Engineer: The surface this nanobody covers is a patch of helices, a short strand and loops on a Planctomycetota protein annotated only as "signal peptide prediction", possibly one domain of it.

The target sequence is: MRIIRYLWASPYTALGCLVGATALATGGSGKLVDGVWEFHGGAAVRFLNRLPLPNVAAITLGHSVIGRTAQALEDTRSHERVHVRQFERWGFFMGPAYLGCSVVLWLRGRDYYRDNPFEREAYAKQ

The starting nanobody is: QVQLVETGGGLVQPGGSLKLSCAASGSISYLSRMGWYRQAPGKQRELVATMIGDRVIESEDSVKGRFTISRDNAKNTVYLQMNSLKPEDTAVYYCNALIFGMPSQNYWGQGTQVTVSS

In silico complex, binder last:
Amino acid sequence: MRIIRYLWASPYTALGCLVGATALATGGSGKLVDGVWEFHGGAAVRFLNRLPLPNVAAITLGHSVIGRTAQALEDTRSHERVHVRQFERWGFFMGPAYLGCSVVLWLRGRDYYRDNPFEREAYAKQ
Amino acid sequence: QVQLVETGGGLVQPGGSLKLSCAASGSISYLSRMGWYRQAPGKQRELVATMIGDRVIESEDSVKGRFTISRDNAKNTVYLQMNSLKPEDTAVYYCNALIFGMPSQNYWGQGTQVTVSS
């Protein structure tokens, strides 16, 4: 069912690959690693700097991962692959589900990032 | 946000020992990767040792057997015990924390100077 998983996650993969294309056009690099596109450098760094969290090393978008450097991609690969599988399960709903869990945790006075079920799963399986 | 503060650096004679500490302020899981890097004058920053949870992940060959990384999760602190120090160990030692997530985040301390000289 690999094709269905890719199609289900494809809106996020498309965004990641768009960022990746701009990285390639601006001196960055990209490669396919075990069915996941990994991009770093170039405009990808500017994309990461615009995220609302500081010191971003890497982020998963569907079947793509955007990293600040090649080392950041390598250092986070295990963890990010759990997130890829989460995108395969939740597809289009991954964004709303992740953010919804974070909002609920924040309203309950919990750590909206560390206690997020998606992050707890990623830590357990990385 | 996370801040990392290194302490324990200083001047020691060859063969001496030092124990570096890195206290993290803020929310850090013990499953994050924490570690030590060093940068000698005129050289690139290099890995010394890292760990995730209670497991050592990587340690530089030149320090194996002499340096031991450890961690106290109750205090959010990682340590580097440095024994049998040599002049070539002279460097600024930096604490690093890699917090995995969506997105993953990478934090650095300001560094502590270790000088090994007579």

Numbering runs sequentially along each chain, with no antibody scheme. How does the binder sit?

Analyst: Its CDR3 runs along the target's strand at Ala57 and Ala58 and reaches the helices around His79 and Tyr123, while CDR1 lies near target Arg114 and Asp75. All structures and effects here are computed predictions, judged at the interface rather than measured. The starting design is the current lead until another surpasses it.

Engineer: What does Tyr107Arg do in the binder's CDR3?

Analyst: It is predicted to diminish binding sharply. Tyr107 rests against target Asn55, and with arginine the complex has no reliable placement. A flat ring may suit that loop better than a flexible, charged chain.

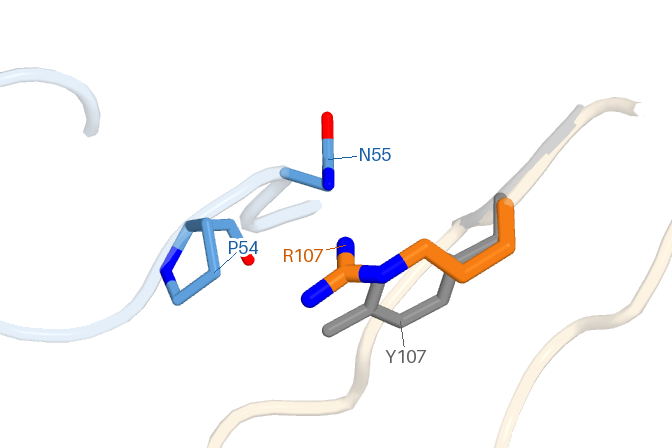
Tyr107Arg beside target Pro54 and Asn55, with the old side chain gray, the new one orange and target residues blue. Dashes in these pictures mark polar contacts in a single prediction; the text counts only contacts that most of the models share.

Engineer: And Arg33Leu, in CDR1?

Analyst: Predicted binding is about unchanged, so the current lead stays. Arg33 lies against target Asp75 and forms a salt bridge with it. Leucine keeps only the packing, which suggests the bridge is dispensable. Elsewhere, CDR1 loses hydrogen bonds to target Asp111 and Arg114, and binder Glu58 comes near the like charges of target Glu74 and Asp75.

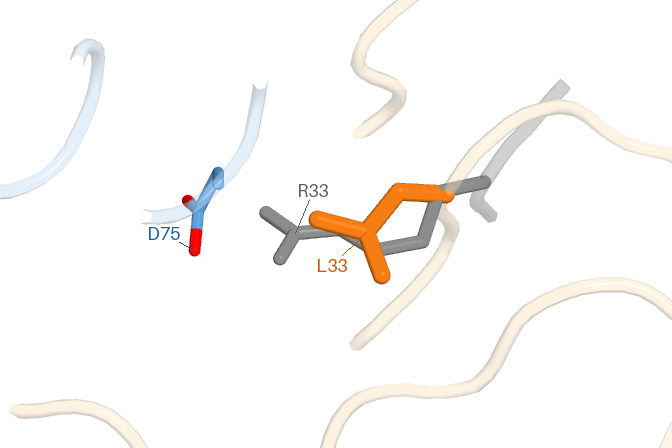
Arg33Leu with target Asp75.

Engineer: What about Met102His, in CDR3?

Analyst: That design is predicted to diminish binding greatly. Met102 nestles among target Ile59, His83, Phe87 and Tyr98, and its backbone hydrogen-bonds to Glu119. Histidine yields no dependable pose, perhaps because a polar ring is costly to bury in this largely hydrophobic pocket.

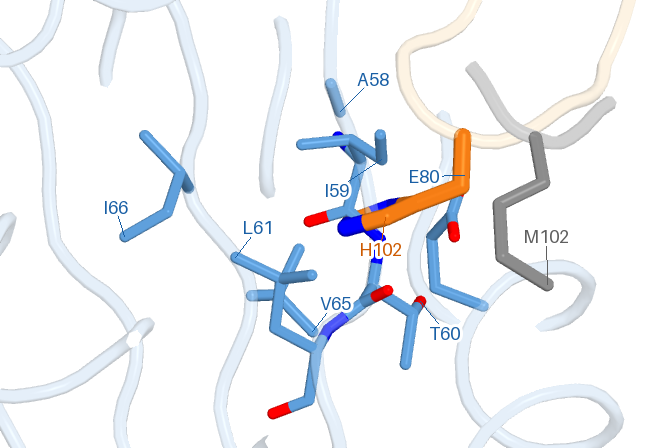
Met102His near target Ala58, Ile59, Thr60 and Glu80.

Engineer: Take Ile99Leu with Ser104Gln, both in CDR3.

Analyst: Together they are predicted to diminish binding severely, leaving the pose uncertain. Ile99 only grazes target Tyr113 and Tyr123. Ser104 pairs its backbone with target Ala57 and Ala58 and hydrogen-bonds to Glu80. Glutamine may be too long for that spot, but the two effects cannot be separated.

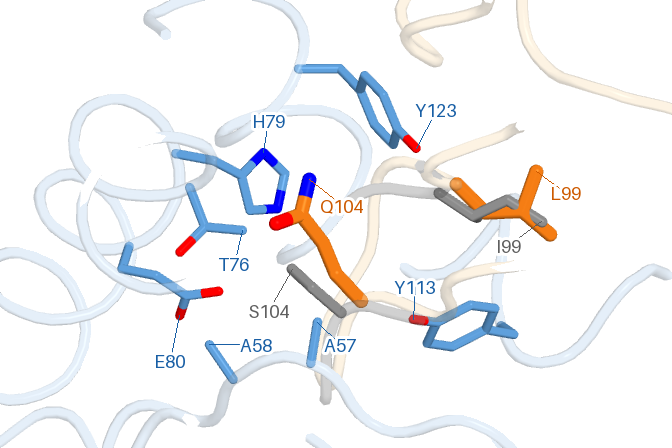
Ile99Leu and Ser104Gln with target Ala57, Ala58, Glu80, Tyr113 and Tyr123.

Engineer: How does Leu31Asp fare in CDR1?

Analyst: It leaves predicted binding much as it is, and is not adopted. Aspartate keeps leucine's contact with target Tyr123 and adds a salt bridge to Arg114, which binder Ser29 now hydrogen-bonds to as well. However, binder Ser27 loses its bond to target Asp111, and binder Ile28 its backbone bond to Arg114. The gains and losses may cancel.

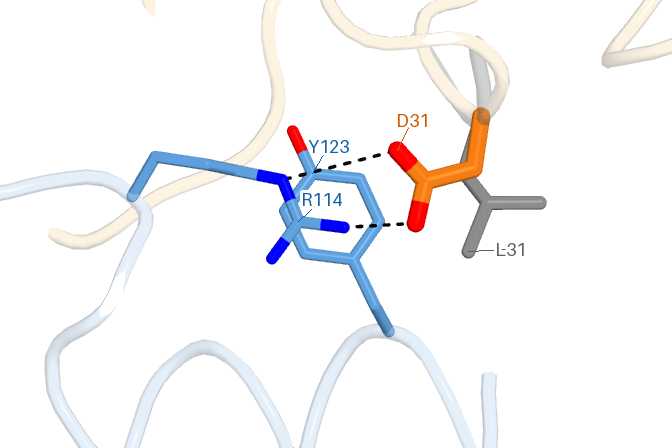
Leu31Asp with target Arg114 and Tyr123.

Engineer: Suppose Ser27Thr in CDR1 comes with Leu98Arg in CDR3.

Analyst: The pair is predicted to diminish binding by a wide margin, with no trustworthy complex. Ser27 hydrogen-bonds to target Asp111 and Arg114, while Leu98 leans on Asp75 and Thr76. Arginine could in principle pair with that aspartate, yet may not fit leucine's space. Either substitution could be responsible.

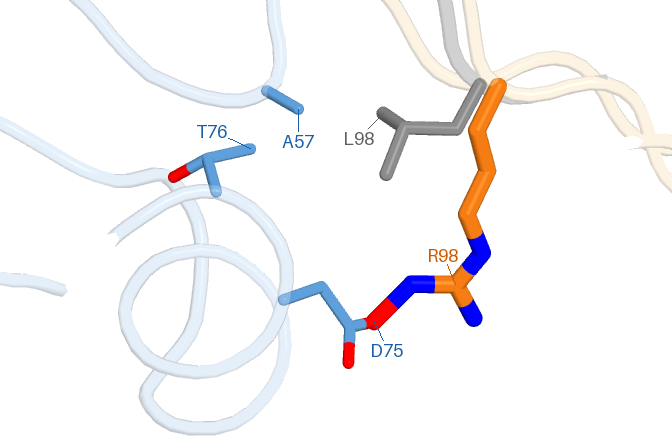
Leu98Arg with target Ala57, Asp75 and Thr76.

Engineer: What about Leu98Trp with Gly101Phe, within CDR3?

Analyst: Expect this to diminish binding heavily. Leu98 sits against target Asp75 and Thr76, and the Gly101 backbone hydrogen-bonds to target His79. With two large rings added, the binder finds no settled position. Crowding is plausible at either site.

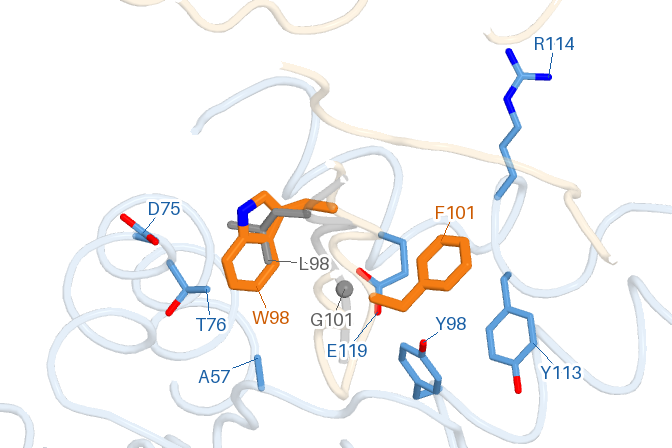
Leu98Trp and Gly101Phe with target Asp75, Thr76, Tyr98, Tyr113 and Glu119.

Engineer: Back in CDR1, what does Arg33Thr do?

Analyst: Threonine is predicted to diminish binding steeply, and no clear pose emerges. Losing the salt bridge to target Asp75 cannot be the whole reason, since leucine loses it too. Threonine's short, branched side chain may fail to supply the packing that arginine and leucine share.

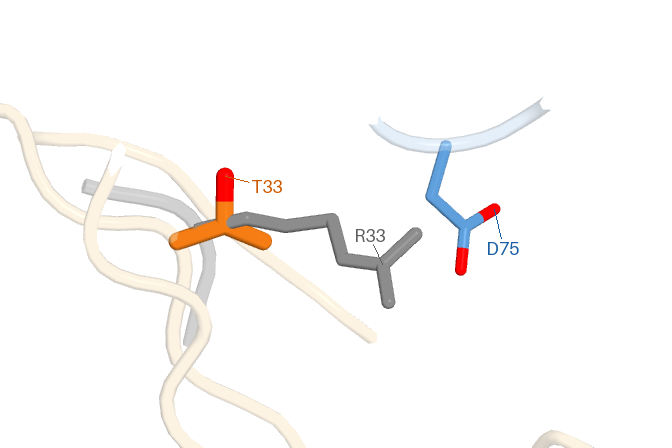
Arg33Thr with target Asp75.

Engineer: And Met102Phe in CDR3?

Analyst: Binding is predicted to hold about level, so methionine stays. Phenylalanine keeps the pocket contacts with target Ile59, His83, Phe87 and Tyr98 and the bond to Glu119. It adds contact with Thr60 and backbone hydrogen bonds to Tyr98 and Tyr113, while binder Ile28 loses its bond to target Arg114. The pocket evidently admits a ring, which points to polarity as histidine's problem.

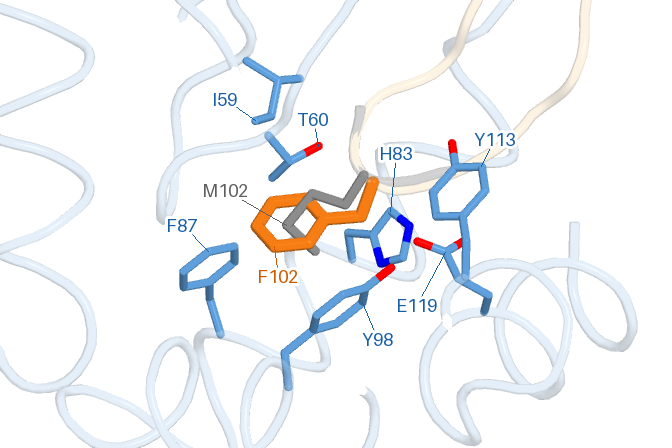
Met102Phe among target Ile59, Thr60, His83, Phe87 and Tyr98.

Engineer: What follows from Arg33His?

Analyst: It is predicted to diminish binding strongly, with no convincing pose. Histidine is usually uncharged, and its rigid ring may reproduce neither arginine's salt bridge nor leucine's aliphatic contact with target Asp75.

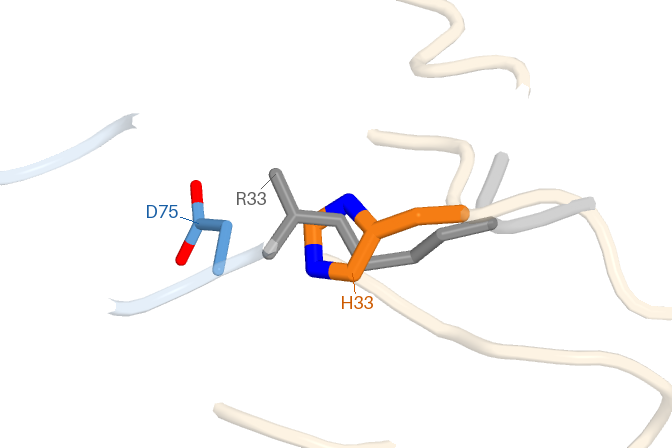
Arg33His with target Asp75.

Engineer: Consider Phe100Met with Asn106Lys, both in CDR3.

Analyst: This design is predicted to diminish binding, plainly though not drastically. Methionine keeps phenylalanine's contacts with target Thr76, His79 and Tyr123 but loses Gln126. Lysine retains asparagine's backbone pairing with target Asn55 and gains a salt bridge to Asp75. Losing the aromatic ring might outweigh that bridge, though neither substitution is seen alone.

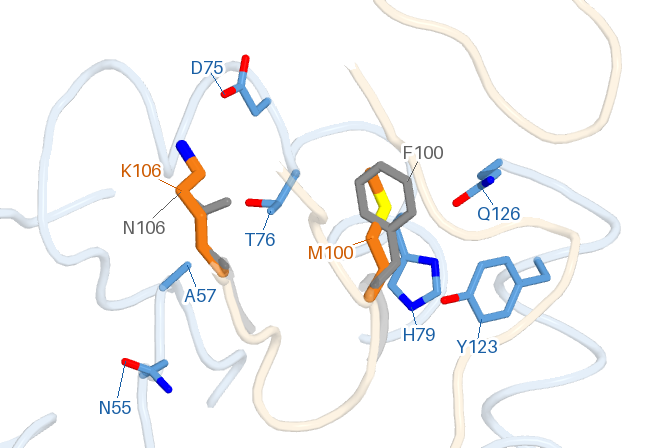
Phe100Met and Asn106Lys with target Asn55, Asp75, Thr76, His79, Tyr123 and Gln126.

Engineer: How about Leu31Val in CDR1 with Ile52Leu in CDR2?

Analyst: They make little difference to predicted binding, and neither is kept. Valine still touches target Tyr123, and Leu52 just brushes Gln126, where isoleucine has no steady contact. Binder Ser27 and Ile28 again lose their bonds to target Asp111 and Arg114, respectively. Position 31 appears tolerant.

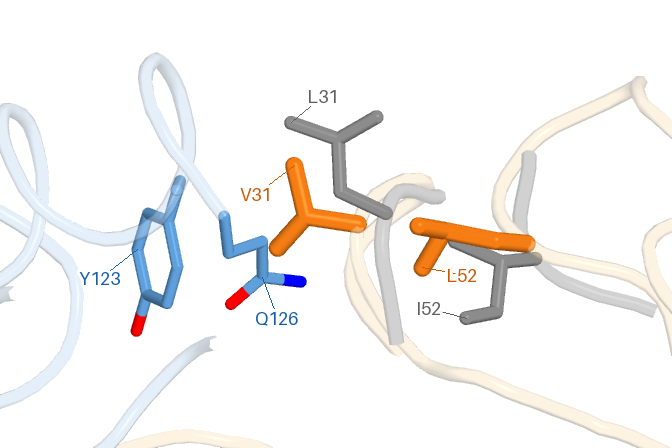
Leu31Val and Ile52Leu with target Tyr123 and Gln126.

Engineer: And Ile28Leu in CDR1 with Phe100Ile in CDR3?

Analyst: The combination is predicted to diminish binding greatly, and the pose becomes unreliable. Ile28 binds target Arg114 through its backbone, whereas the Phe100 ring spans target Thr76, His79, Tyr123 and Gln126. Branched isoleucine may cover that surface poorly, but Ile28Leu could also contribute.

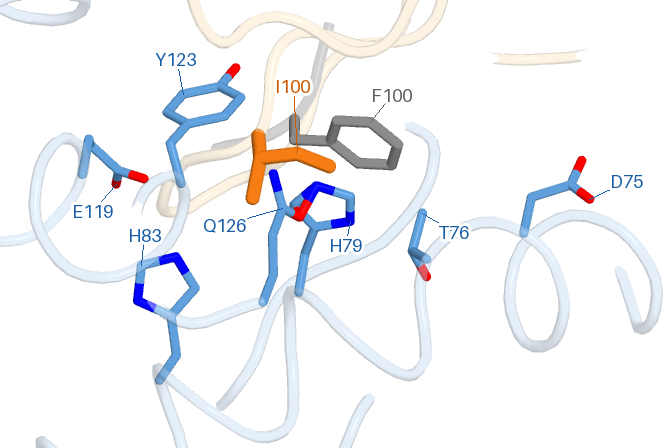
Phe100Ile with target Thr76, His79, Tyr123 and Gln126.

Engineer: What does Gly101His do by itself?

Analyst: This one CDR3 substitution is predicted to diminish binding sharply. Glycine's backbone hydrogen-bonds to target His79, and histidine gives no credible pose. The loop probably needs either the room glycine leaves or the backbone angles it allows.

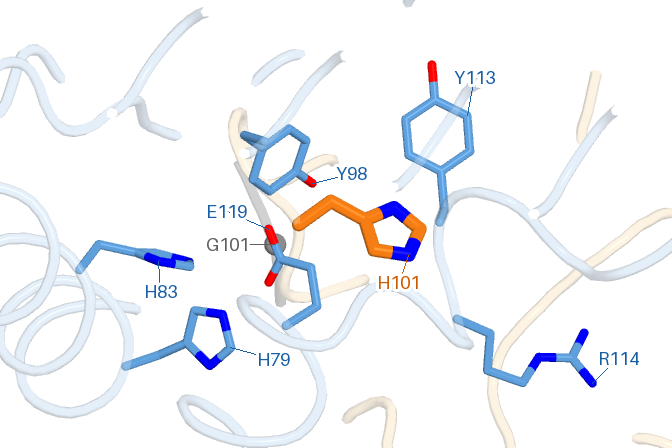
Gly101His among target His79, His83, Tyr113 and Glu119.

Engineer: What about Phe100Trp with Asn106Glu, in CDR3?

Analyst: They are predicted to boost binding, and this design becomes the current lead. Tryptophan keeps the contacts with target Thr76, His79 and Tyr123, though not Gln126 here, and adds a hydrogen bond to the Asp75 backbone, presumably through its ring NH. Glutamate preserves the backbone pairing with target Asn55 but brings a like charge near Asp75. Tryptophan looks the likelier source of the gain, although the pairing prevents assigning credit.

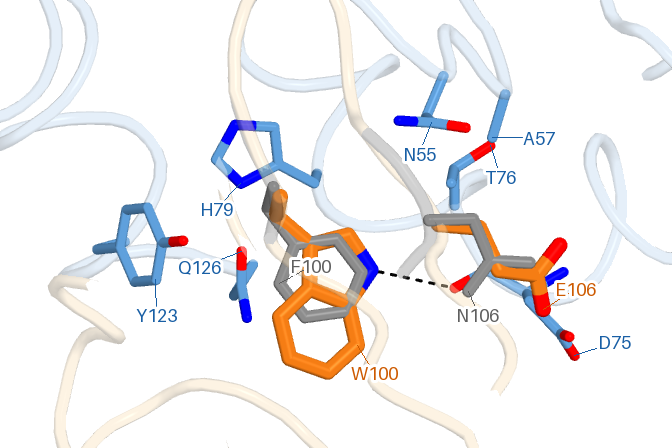
Phe100Trp and Asn106Glu with target Asn55, Asp75, Thr76, His79 and Tyr123.

Engineer: On that lead, what does Ser29Tyr do in CDR1?

Analyst: Tyrosine is predicted to boost binding, and it joins the current lead. Ser29 has no steady target contact in the preceding lead, while tyrosine lies against target Arg114 and Tyr123. An aromatic ring suits both arginine's flat, charged end and another ring, which probably explains the gain.

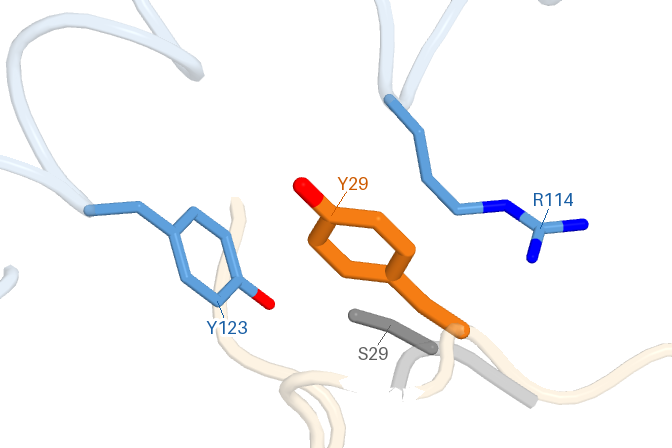
Ser29Tyr with target Arg114 and Tyr123.

Engineer: And Pro103Ala, in CDR3?

Analyst: This too is predicted to boost binding, so it is carried forward. Alanine gives up proline's contact with target Leu53 but keeps Val56, Ile59 and the backbone bond to Tyr113. Binder Met102 loses contact with target Ile59 while gaining backbone hydrogen bonds to Thr60 and His83, and binder Ser104 now touches target Thr76. Removing proline's constraint may let the loop seat better.

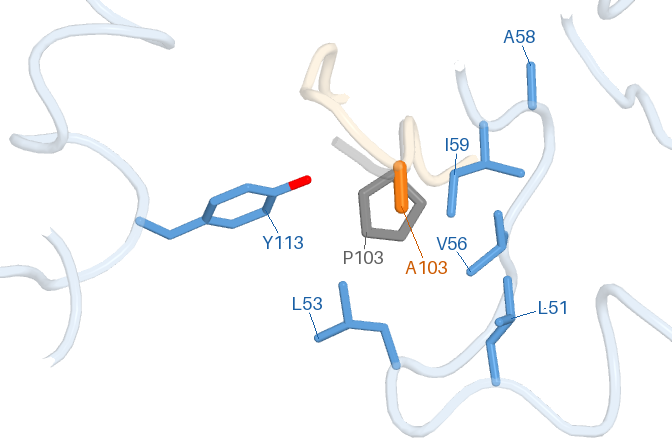
Pro103Ala with target Leu53, Val56, Ile59 and Tyr113.

Engineer: What about Arg33Phe in CDR1 with Gly101Glu in CDR3?

Analyst: That design is predicted to diminish binding severely, so the current lead stands. The substitutions remove arginine's salt bridge to target Asp75 and the glycine that bonds to target His79, and no reliable pose results. Glutamate could crowd the loop or repel target Glu119, but both positions are sensitive, so the blame stays open.

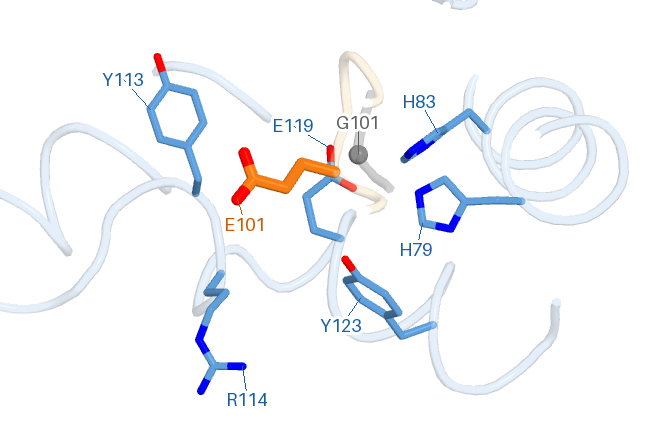
Gly101Glu with target His79, His83, Arg114 and Glu119.

Engineer: Which design is best overall?

Analyst: The one carrying Ser29Tyr, Phe100Trp, Pro103Ala and Asn106Glu. It is predicted to boost binding greatly over the start, and its modelled interface is confident.

Its sequence is: QVQLVETGGGLVQPGGSLKLSCAASGSIYYLSRMGWYRQAPGKQRELVATMIGDRVIESEDSVKGRFTISRDNAKNTVYLQMNSLKPEDTAVYYCNALIWGMASQEYWGQGTQVTVSS

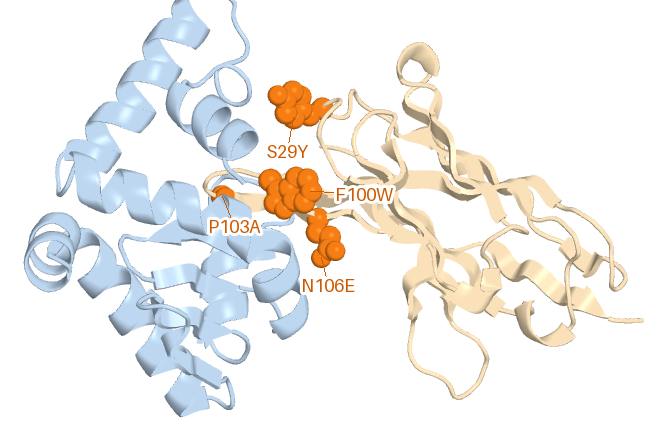
The whole final complex, with the target pale blue, the binder pale orange and the side chains that differ from the start as orange spheres.

Engineer: So what does this target want from a binder?

Analyst: The predictions favor a CDR3 that pairs its backbone with target Asn55, Ala57, Ala58 and Thr60. They favor a large aromatic at binder position 100, against target Thr76, His79 and Tyr123, followed by glycine at 101, methionine or phenylalanine in the hydrophobic pocket at 102, and alanine over proline at 103. Binder Tyr107 is worth keeping, as are Leu98 and Ser104, though those two are only changed alongside other residues.

In CDR1, they favor tyrosine at 29, against target Arg114 and Tyr123, and arginine or leucine at 33, while 31 is permissive. They disfavor bulk at 101, histidine at 102, threonine or histidine at 33, and arginine at 107. Neither design that adds a salt bridge improves predicted binding, so shape and backbone hydrogen bonds look like better guides here than charge pairing alone.